Editing a minibinder against a BLUF domain-containing protein

The target is a BLUF domain-containing protein from Alteromonadaceae, or possibly one domain of it.

Target sequence: MIHLIYVSDFSRELNQQDFDDILAVSTKNNYEQDITGFLVVNGQNFFQVLEGSKKHVFTLLEAIRRDPRHQNLRVIISEIIEKRDYPNWSMGFVCNWDNDLSDDLKSVLTQYGKTQEFKLSHGKGLRGLLQGLG

Starting binder sequence: MSRRGRRRREAERRIRRAFRKVLREYGGGISRRVYDAFFRLLLDFAEGGISARELKRTYRRAARELPRYSLREYIRIFLRLAAAFLAE

Backbone model:
């Protein structure tokens, strides 16, 4: 089983319908493929956590890469795991971070959104930080 | 000095700058004990990953034993430190 985080850039300005469509597709895939995680929008970036079988997660990731609403998809971390970080989180719904913490988490994610190439420490740091908040 | 040693000293300098930047916004400051715990966590963050268990334990202990700030406020301080460190 793997844990994967990616970041991508909007390819254009997106509207609410675009976000609703993305969430609908992500929710369907989670239910059908036993994928857990969440999707976050921050500035002009998508961040997504995907946990599940290697086959299902990489199949989904390749479908995501083909979506024309974003570009420059880069994997922050991909790790083999025995236990999910987010076993109870349905894919496709934006994580409802507490309002007081959301601006500070957004500041961290903004720095990751500016990064084009990730070292292992970047990926492990983000995974640990996100899990430590939850 | 080893390559790892040079990288650690660089990370430590970046962490100290992050503290100076963030703590300007906190007139009440933070205790030496919390400073040292957060410094350790940021160093772990910089070097290959942070233990979620250690992070949670640190926040909860700080809020319980040094209640100048709530649990939420301690989490916020650490997030600001991480963002400032990454911005370097």

Every structure and every change in binding described here is a computer prediction, not a laboratory measurement.

Step 1. Binder Ile15, in helix 1, has no steady contact with the target. Does I15A bring about stronger predicted binding than that of the starting design? Result: Yes, and this becomes the working design. Ala15 makes no steady contact either, while binder Arg72 stops packing against target Asp98 and binder Arg76 loses its packing and backbone hydrogen bond with target Asp100. These contacts do not explain the gain.

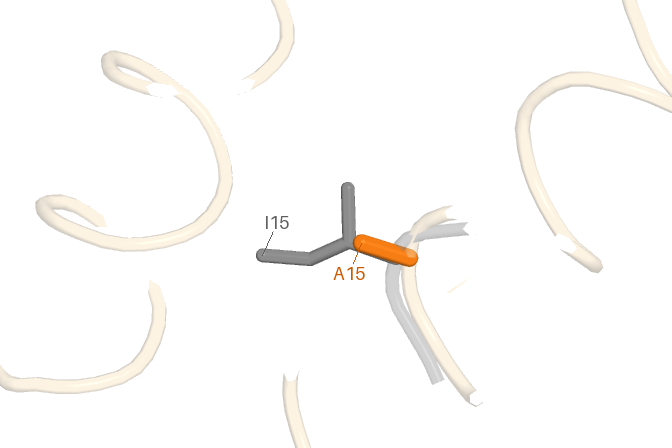
The I15A site, old side chain gray and new one orange; target residues, blue in close-ups, are too distant to appear. The close-ups each come from a single predicted structure, whose polar contacts are dashed; a bond that most other predictions lack is treated as absent in the text.

Step 2. Binder Leu86, in helix 4, rests against target Gln111 and Tyr112. True or false: relative to the working design, L86Y would favor binding? Result: False; predicted binding is far weaker. The model finds no reliable placement for the binder, perhaps because a rigid aromatic ring fits poorly where leucine sits.

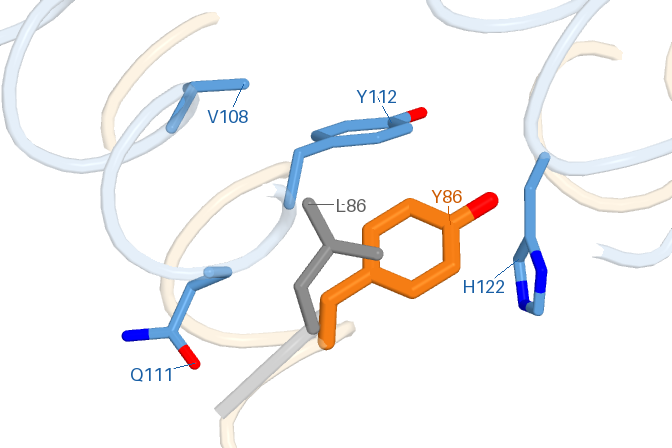
L86Y with target Val108, Gln111, Tyr112 and His122.

Step 3. Binder Leu79, in helix 4, nestles among target Asp104, Leu105, Leu129 and Leu133. If L79F were made, would you expect a stronger or weaker binder? Result: Weaker, by prediction. The bound arrangement becomes uncertain. Phenylalanine is also hydrophobic, so its size or shape is the likely difficulty.

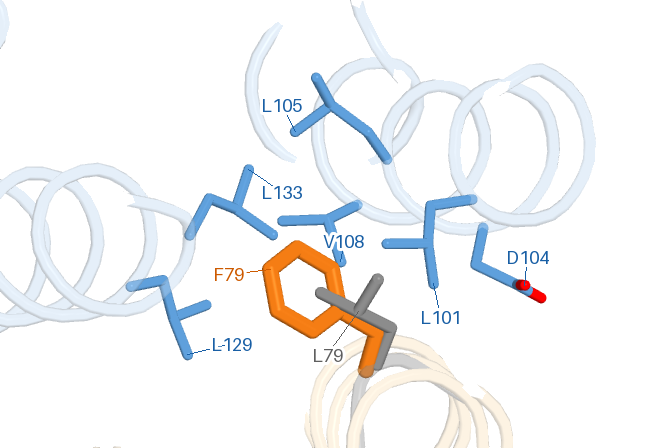
L79F among target Leu101, Asp104, Leu105, Val108, Leu129 and Leu133.

Step 4. L79I keeps the size of binder Leu79 in that same largely nonpolar patch. Does it bring about stronger binding than that of the working design? Result: No, predicted binding weakens greatly. No dependable complex emerges. Isoleucine branches closer to the backbone, which suggests that shape matters here even when volume is unchanged.

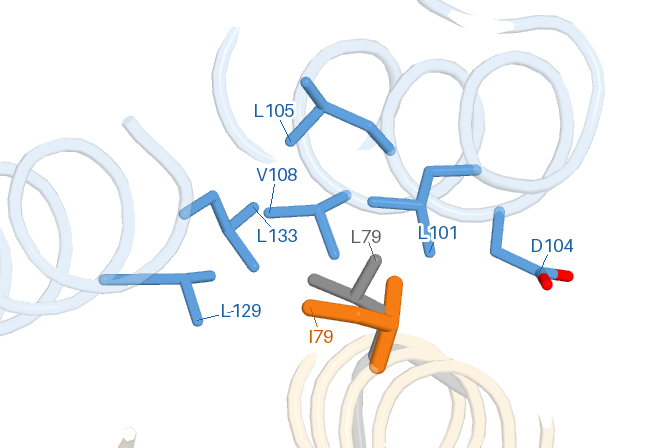
L79I among target Leu101, Asp104, Leu105, Val108, Leu129 and Leu133.

Step 5. L86R puts a positive charge where binder Leu86 meets target Gln111 and Tyr112. True or false: this edit would favor binding? Result: False; it is predicted to disfavor binding strongly. The binder's position is unresolved. Arginine, like tyrosine, is longer and more polar than leucine, and either property may spoil the fit.

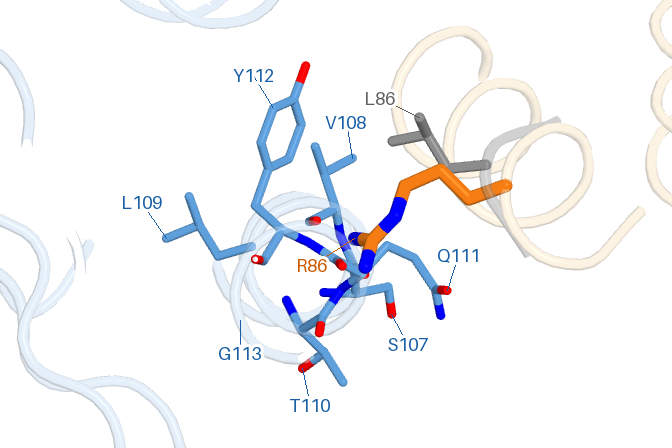
L86R beside the target stretch from Ser107 to Gly113.

Step 6. Binder Ala82, in helix 4, only grazes target Val108. With A82Q, would you call the design a stronger or weaker binder? Result: Much weaker in the prediction, with no trustworthy docking. A light contact need not mean spare room, and glutamine may crowd the gap between the helices.

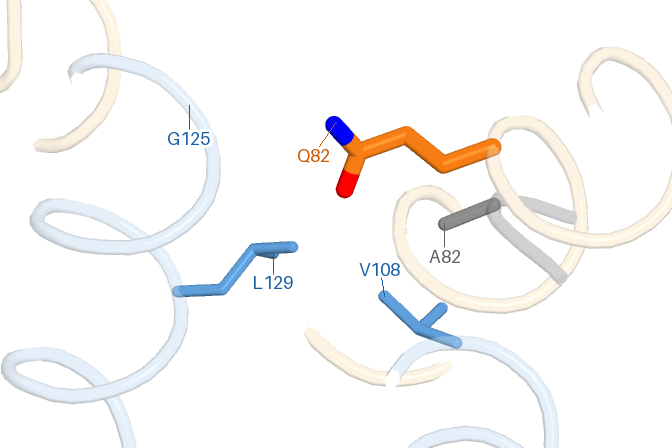
A82Q with target Val108, Gly125 and Leu129.

Step 7. In binder helix 2, Phe45 lies against target Tyr112, Gly125 and Leu129, while binder Glu47 just brushes target Ser121. Does F45K/E47T strengthen binding over the working design? Result: No, computed binding falls sharply. The complex is too uncertain to read contacts from. Replacing a packed ring with a charge is a plausible cause, though this step cannot separate the edits.

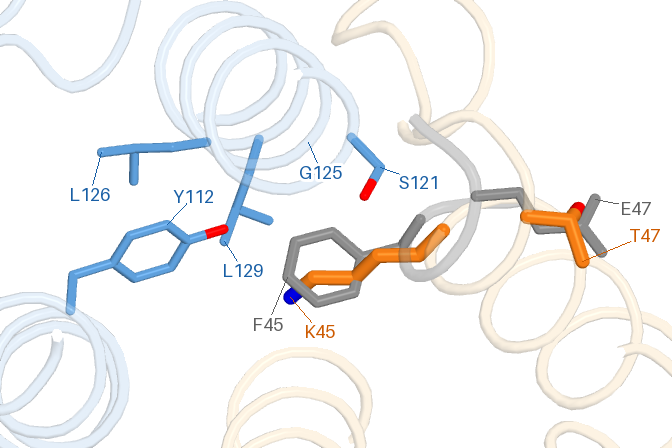
F45K/E47T with target Tyr112, Ser121, Gly125, Leu126 and Leu129.

Step 8. Binder Ala46, in helix 2, lightly touches target Ser121, and Gly48, in the following binder loop, skims target Ser121, Lys124 and Gly125. True or false: A46V/G48A would favor binding? Result: False; it is expected to disfavor binding. No clear binding mode appears. Added bulk could hinder a close approach, or the loop could need glycine's flexibility; either edit might be responsible.

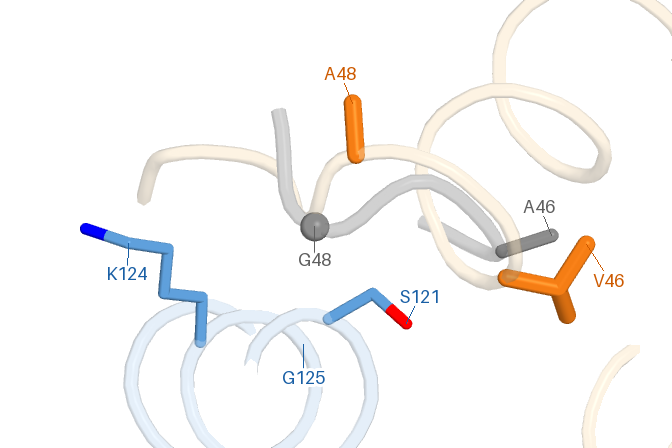
A46V/G48A with target Ser121, Lys124 and Gly125.

Step 9. Binder Arg80, in helix 4, leans on target Asp104 and forms a salt bridge with it. If R80H were made, would the binder be stronger or weaker? Result: Far weaker, as modelled, and without a settled placement. Histidine is shorter and mostly uncharged at neutral pH, so it probably cannot maintain the bridge.

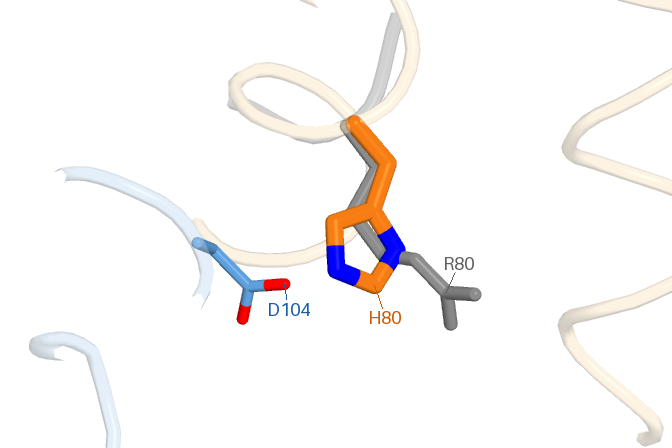
R80H beside target Asp104.

Step 10. Consider again binder Leu79, against target Asp104, Leu105, Leu129 and Leu133. Does L79V bring about stronger binding? Result: No, predicted binding is much weaker, and the docking is unreliable. Larger, equal-sized and smaller hydrophobic replacements all lose, suggesting that this patch suits leucine's particular reach and branching.

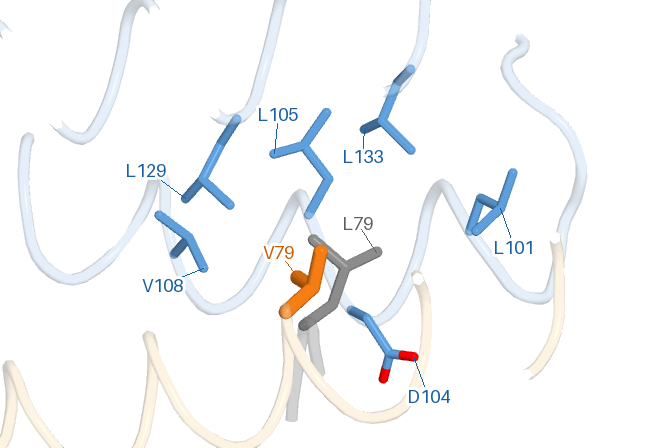
L79V among target Leu101, Asp104, Leu105, Val108, Leu129 and Leu133.

Step 11. F45K alone removes the binder ring that covers target Tyr112, Gly125 and Leu129. True or false: with binder Glu47 retained, it would favor binding relative to the working design? Result: False; predicted binding drops steeply, with no convincing complex. F45K is thus harmful without E47T, probably because a charged, flexible chain suits this uncharged surface poorly.

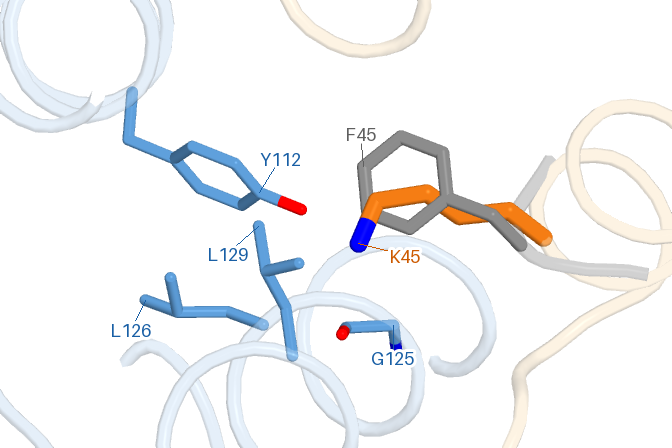
F45K with target Tyr112, Gly125, Leu126 and Leu129.

Step 12. R7N/F45M puts methionine on that same surface and also replaces binder Arg7, a helix 1 residue with no lasting target contact. Would you call this a stronger or weaker binder? Result: Far weaker by prediction, and its placement is doubtful. Both replacements of Phe45 remove a broad, flat ring, which may be what the surface needs, although R7N could contribute here.

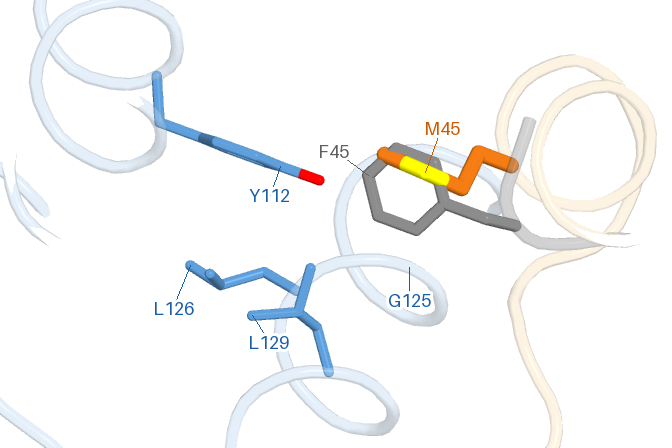
F45M with target Tyr112, Gly125, Leu126 and Leu129.

Step 13. Binder Leu71, in helix 4, makes no consistent target contact. Does L71E bring about stronger binding? Result: Yes, stronger binding is predicted, and the working design now carries I15A/L71E. Glu71 has no steady partner on the target either. Binder Arg76 gains packing against target Asp100, while binder Arg80 loses packing against target Asp104. These shifts offer no clear explanation.

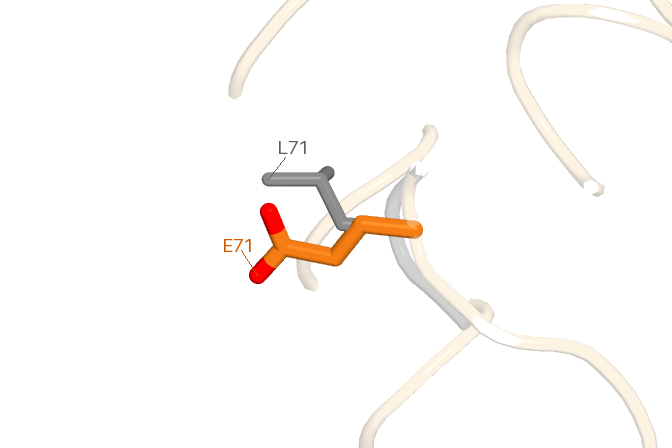
L71E, with no target residue near enough to be drawn.

Step 14. Binder Leu86 still meets target Gln111 and Tyr112. True or false: in the new working design, L86Y would favor binding? Result: False; computed binding is again far weaker, and the binder cannot be placed reliably. The same loss with and without L71E points to a local mismatch, probably of bulk or polarity.

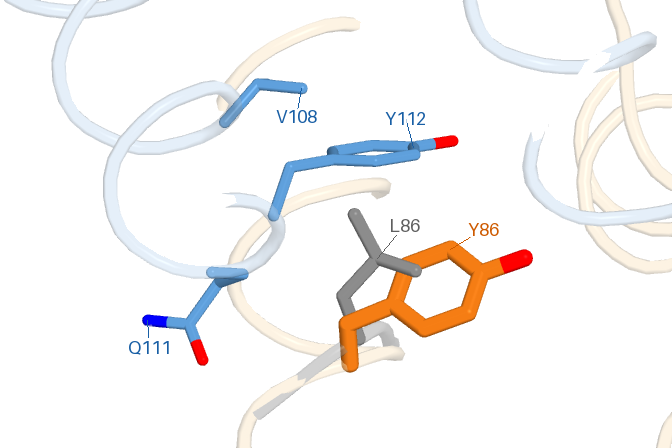
L86Y with target Val108, Gln111 and Tyr112.

Step 15. Binder Arg76, in helix 4, lies along target Asp100 and Asp104, forming a salt bridge to Asp100. If R76D were made, would you expect a stronger or weaker binder? Result: Weaker, as predicted by the model. Asp76 still touches target Asp104, but brings a like charge close to it, and the bridge is gone. Binder Leu79 and Arg80 gain packing with target Leu105 and Asp104, respectively, while binder Arg72 loses a salt bridge to target Asp98 and binder Ile75 leaves target Leu101. Charge repulsion is the likely cost.

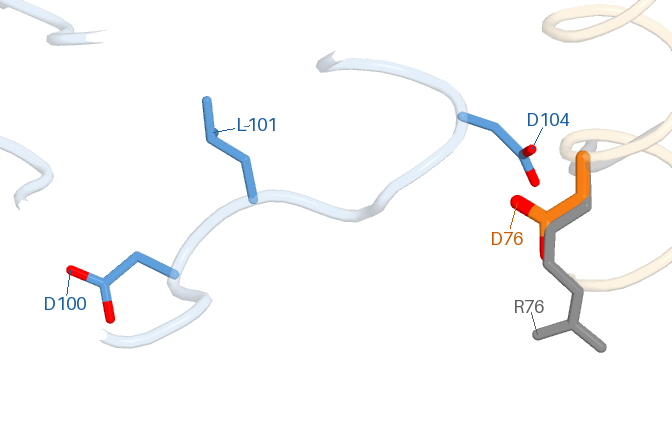
R76D with target Asp100, Leu101 and Asp104.

Step 16. Binder Leu55, in helix 3, contacts target Leu129 and Gly132, and binder Arg76 faces the two target aspartates as before. Does L55Q/R76K bring about stronger binding? Result: Yes, predicted binding is far stronger, and both edits join the working design. Gln55 keeps leucine's contacts and adds a hydrogen bond to the backbone of target Gly128. Lys76 retains the bridge to target Asp100 and lies against target Leu101 and Asp104, while binder Leu79 gains contact with target Val108. Glycine leaves its backbone accessible to an amide, and lysine preserves the complementary charge. Both may help, but neither edit is tested alone.

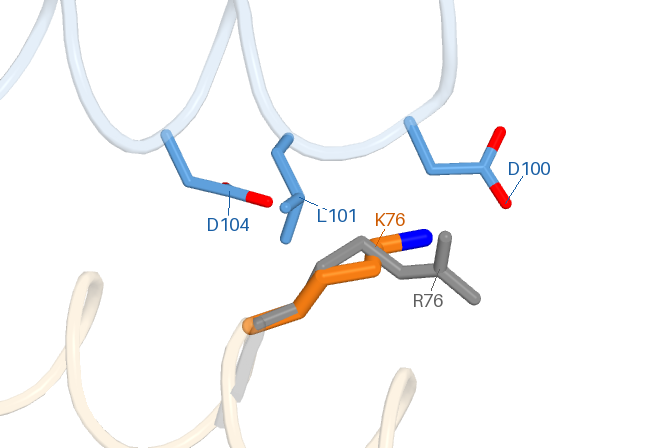
R76K with target Asp100, Leu101 and Asp104.

Step 17. Binder Ala82 remains in slight contact with target Val108. True or false: relative to the working design, A82E would favor binding? Result: False; modelled binding is much weaker, with no well-defined complex. Neutral glutamine also loses here, so size is the likelier shared problem, perhaps compounded by a charge near nonpolar side chains.

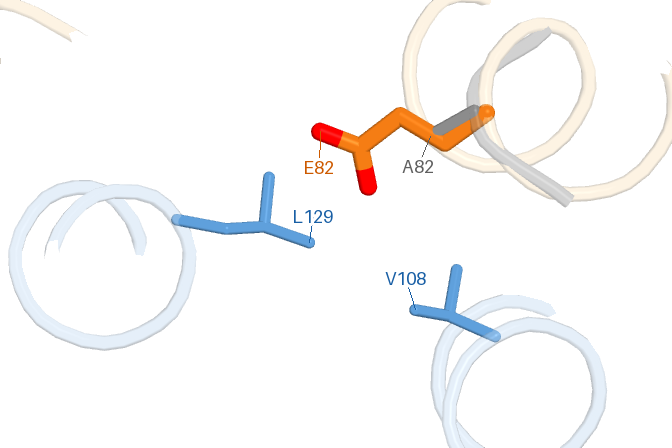
A82E with target Val108 and Leu129.

Step 18. Binder Ile50, in the loop between helices 2 and 3, sits over target Gly125 and Gly128. Would I50M make a stronger or weaker binder? Result: Weaker, in the prediction. Met50 contacts target Leu129 instead, and binder Gln55 loses its packing against target Leu129 and Gly132, although binder Lys76 gains a hydrogen bond to the backbone of target Asp100. Methionine seems to cover the glycines less well and may disturb Gln55.

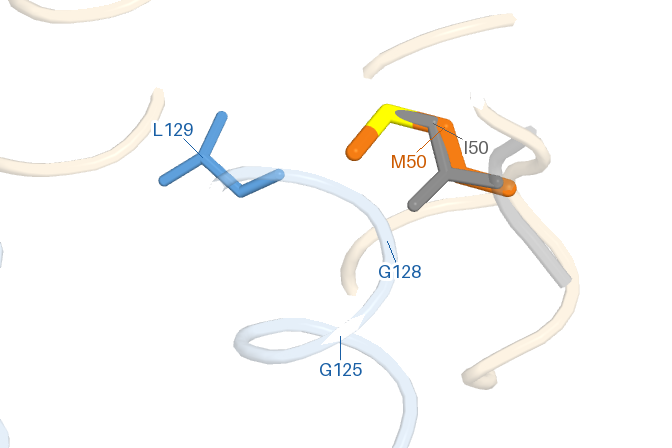
I50M with target Gly125, Gly128 and Leu129.

Step 19. Binder Ile50 covers those two target glycines, while binder Arg72, in helix 4, only just reaches target Asp100 and Leu101. Does I50V/R72E bring about stronger binding? Result: No, predicted binding weakens greatly. Val50 keeps only target Gly128, and Glu72 has no steady contact. Binder Gln55 and Phe78 lose target Leu129, and binder Ile75 loses target Leu101, though binder Lys56 gains a hydrogen bond to the backbone of target Gly134. Reduced glycine coverage and a negative charge near the target's aspartates may both matter; their shares are unknown.

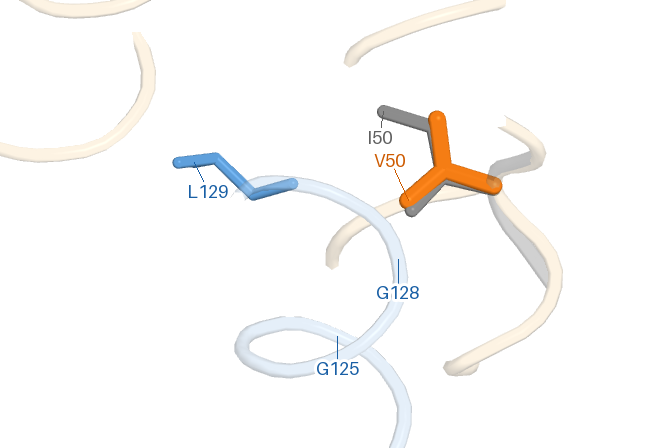
I50V with target Gly125, Gly128 and Leu129.

The best design overall carries I15A/L55Q/L71E/R76K and is predicted to bind far better than the starting design, with a confidently modelled interface.

Final binder sequence: MSRRGRRRREAERRARRAFRKVLREYGGGISRRVYDAFFRLLLDFAEGGISAREQKRTYRRAARELPRYSEREYIKIFLRLAAAFLAE

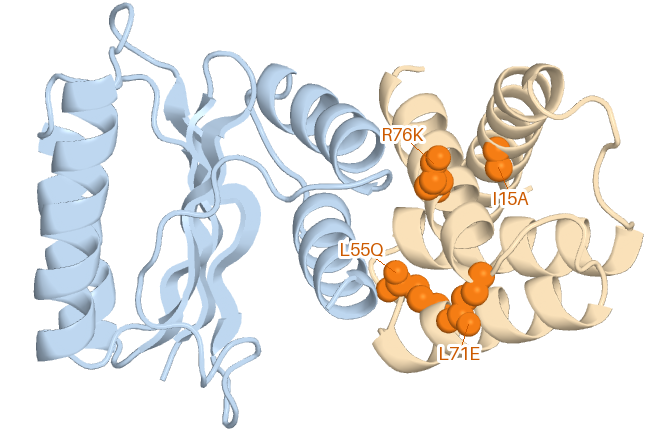
The whole final complex, target pale blue and binder pale orange, with side chains that differ from the start as orange spheres.

What does this target want from a binder? The predictions favor closely fitted nonpolar side chains: binder Leu79 against target Val108, Leu129 and Leu133; binder Phe45 across target Tyr112, Gly125 and Leu129; binder Leu86 beside target Gln111 and Tyr112; and binder Ile50 over target Gly125 and Gly128. Binder Ala52, Lys56, Ile75, Phe78 and Ala83 complete the surface, though no edit tests them.

Around this core, the predictions favor positive charges at binder positions 76 and 80, facing target Asp100 and Asp104, with Lys76 accompanied by a Gln55 that hydrogen bonds to the target backbone. They also favor binder Ala15 and Glu71, for reasons the contacts leave open. They argue against reshaping the binder's Leu79, Leu86 or Ile50, removing the ring of Phe45, enlarging Ala82 or the Ala46 and Gly48 pair, and placing negative charge opposite the target's aspartates.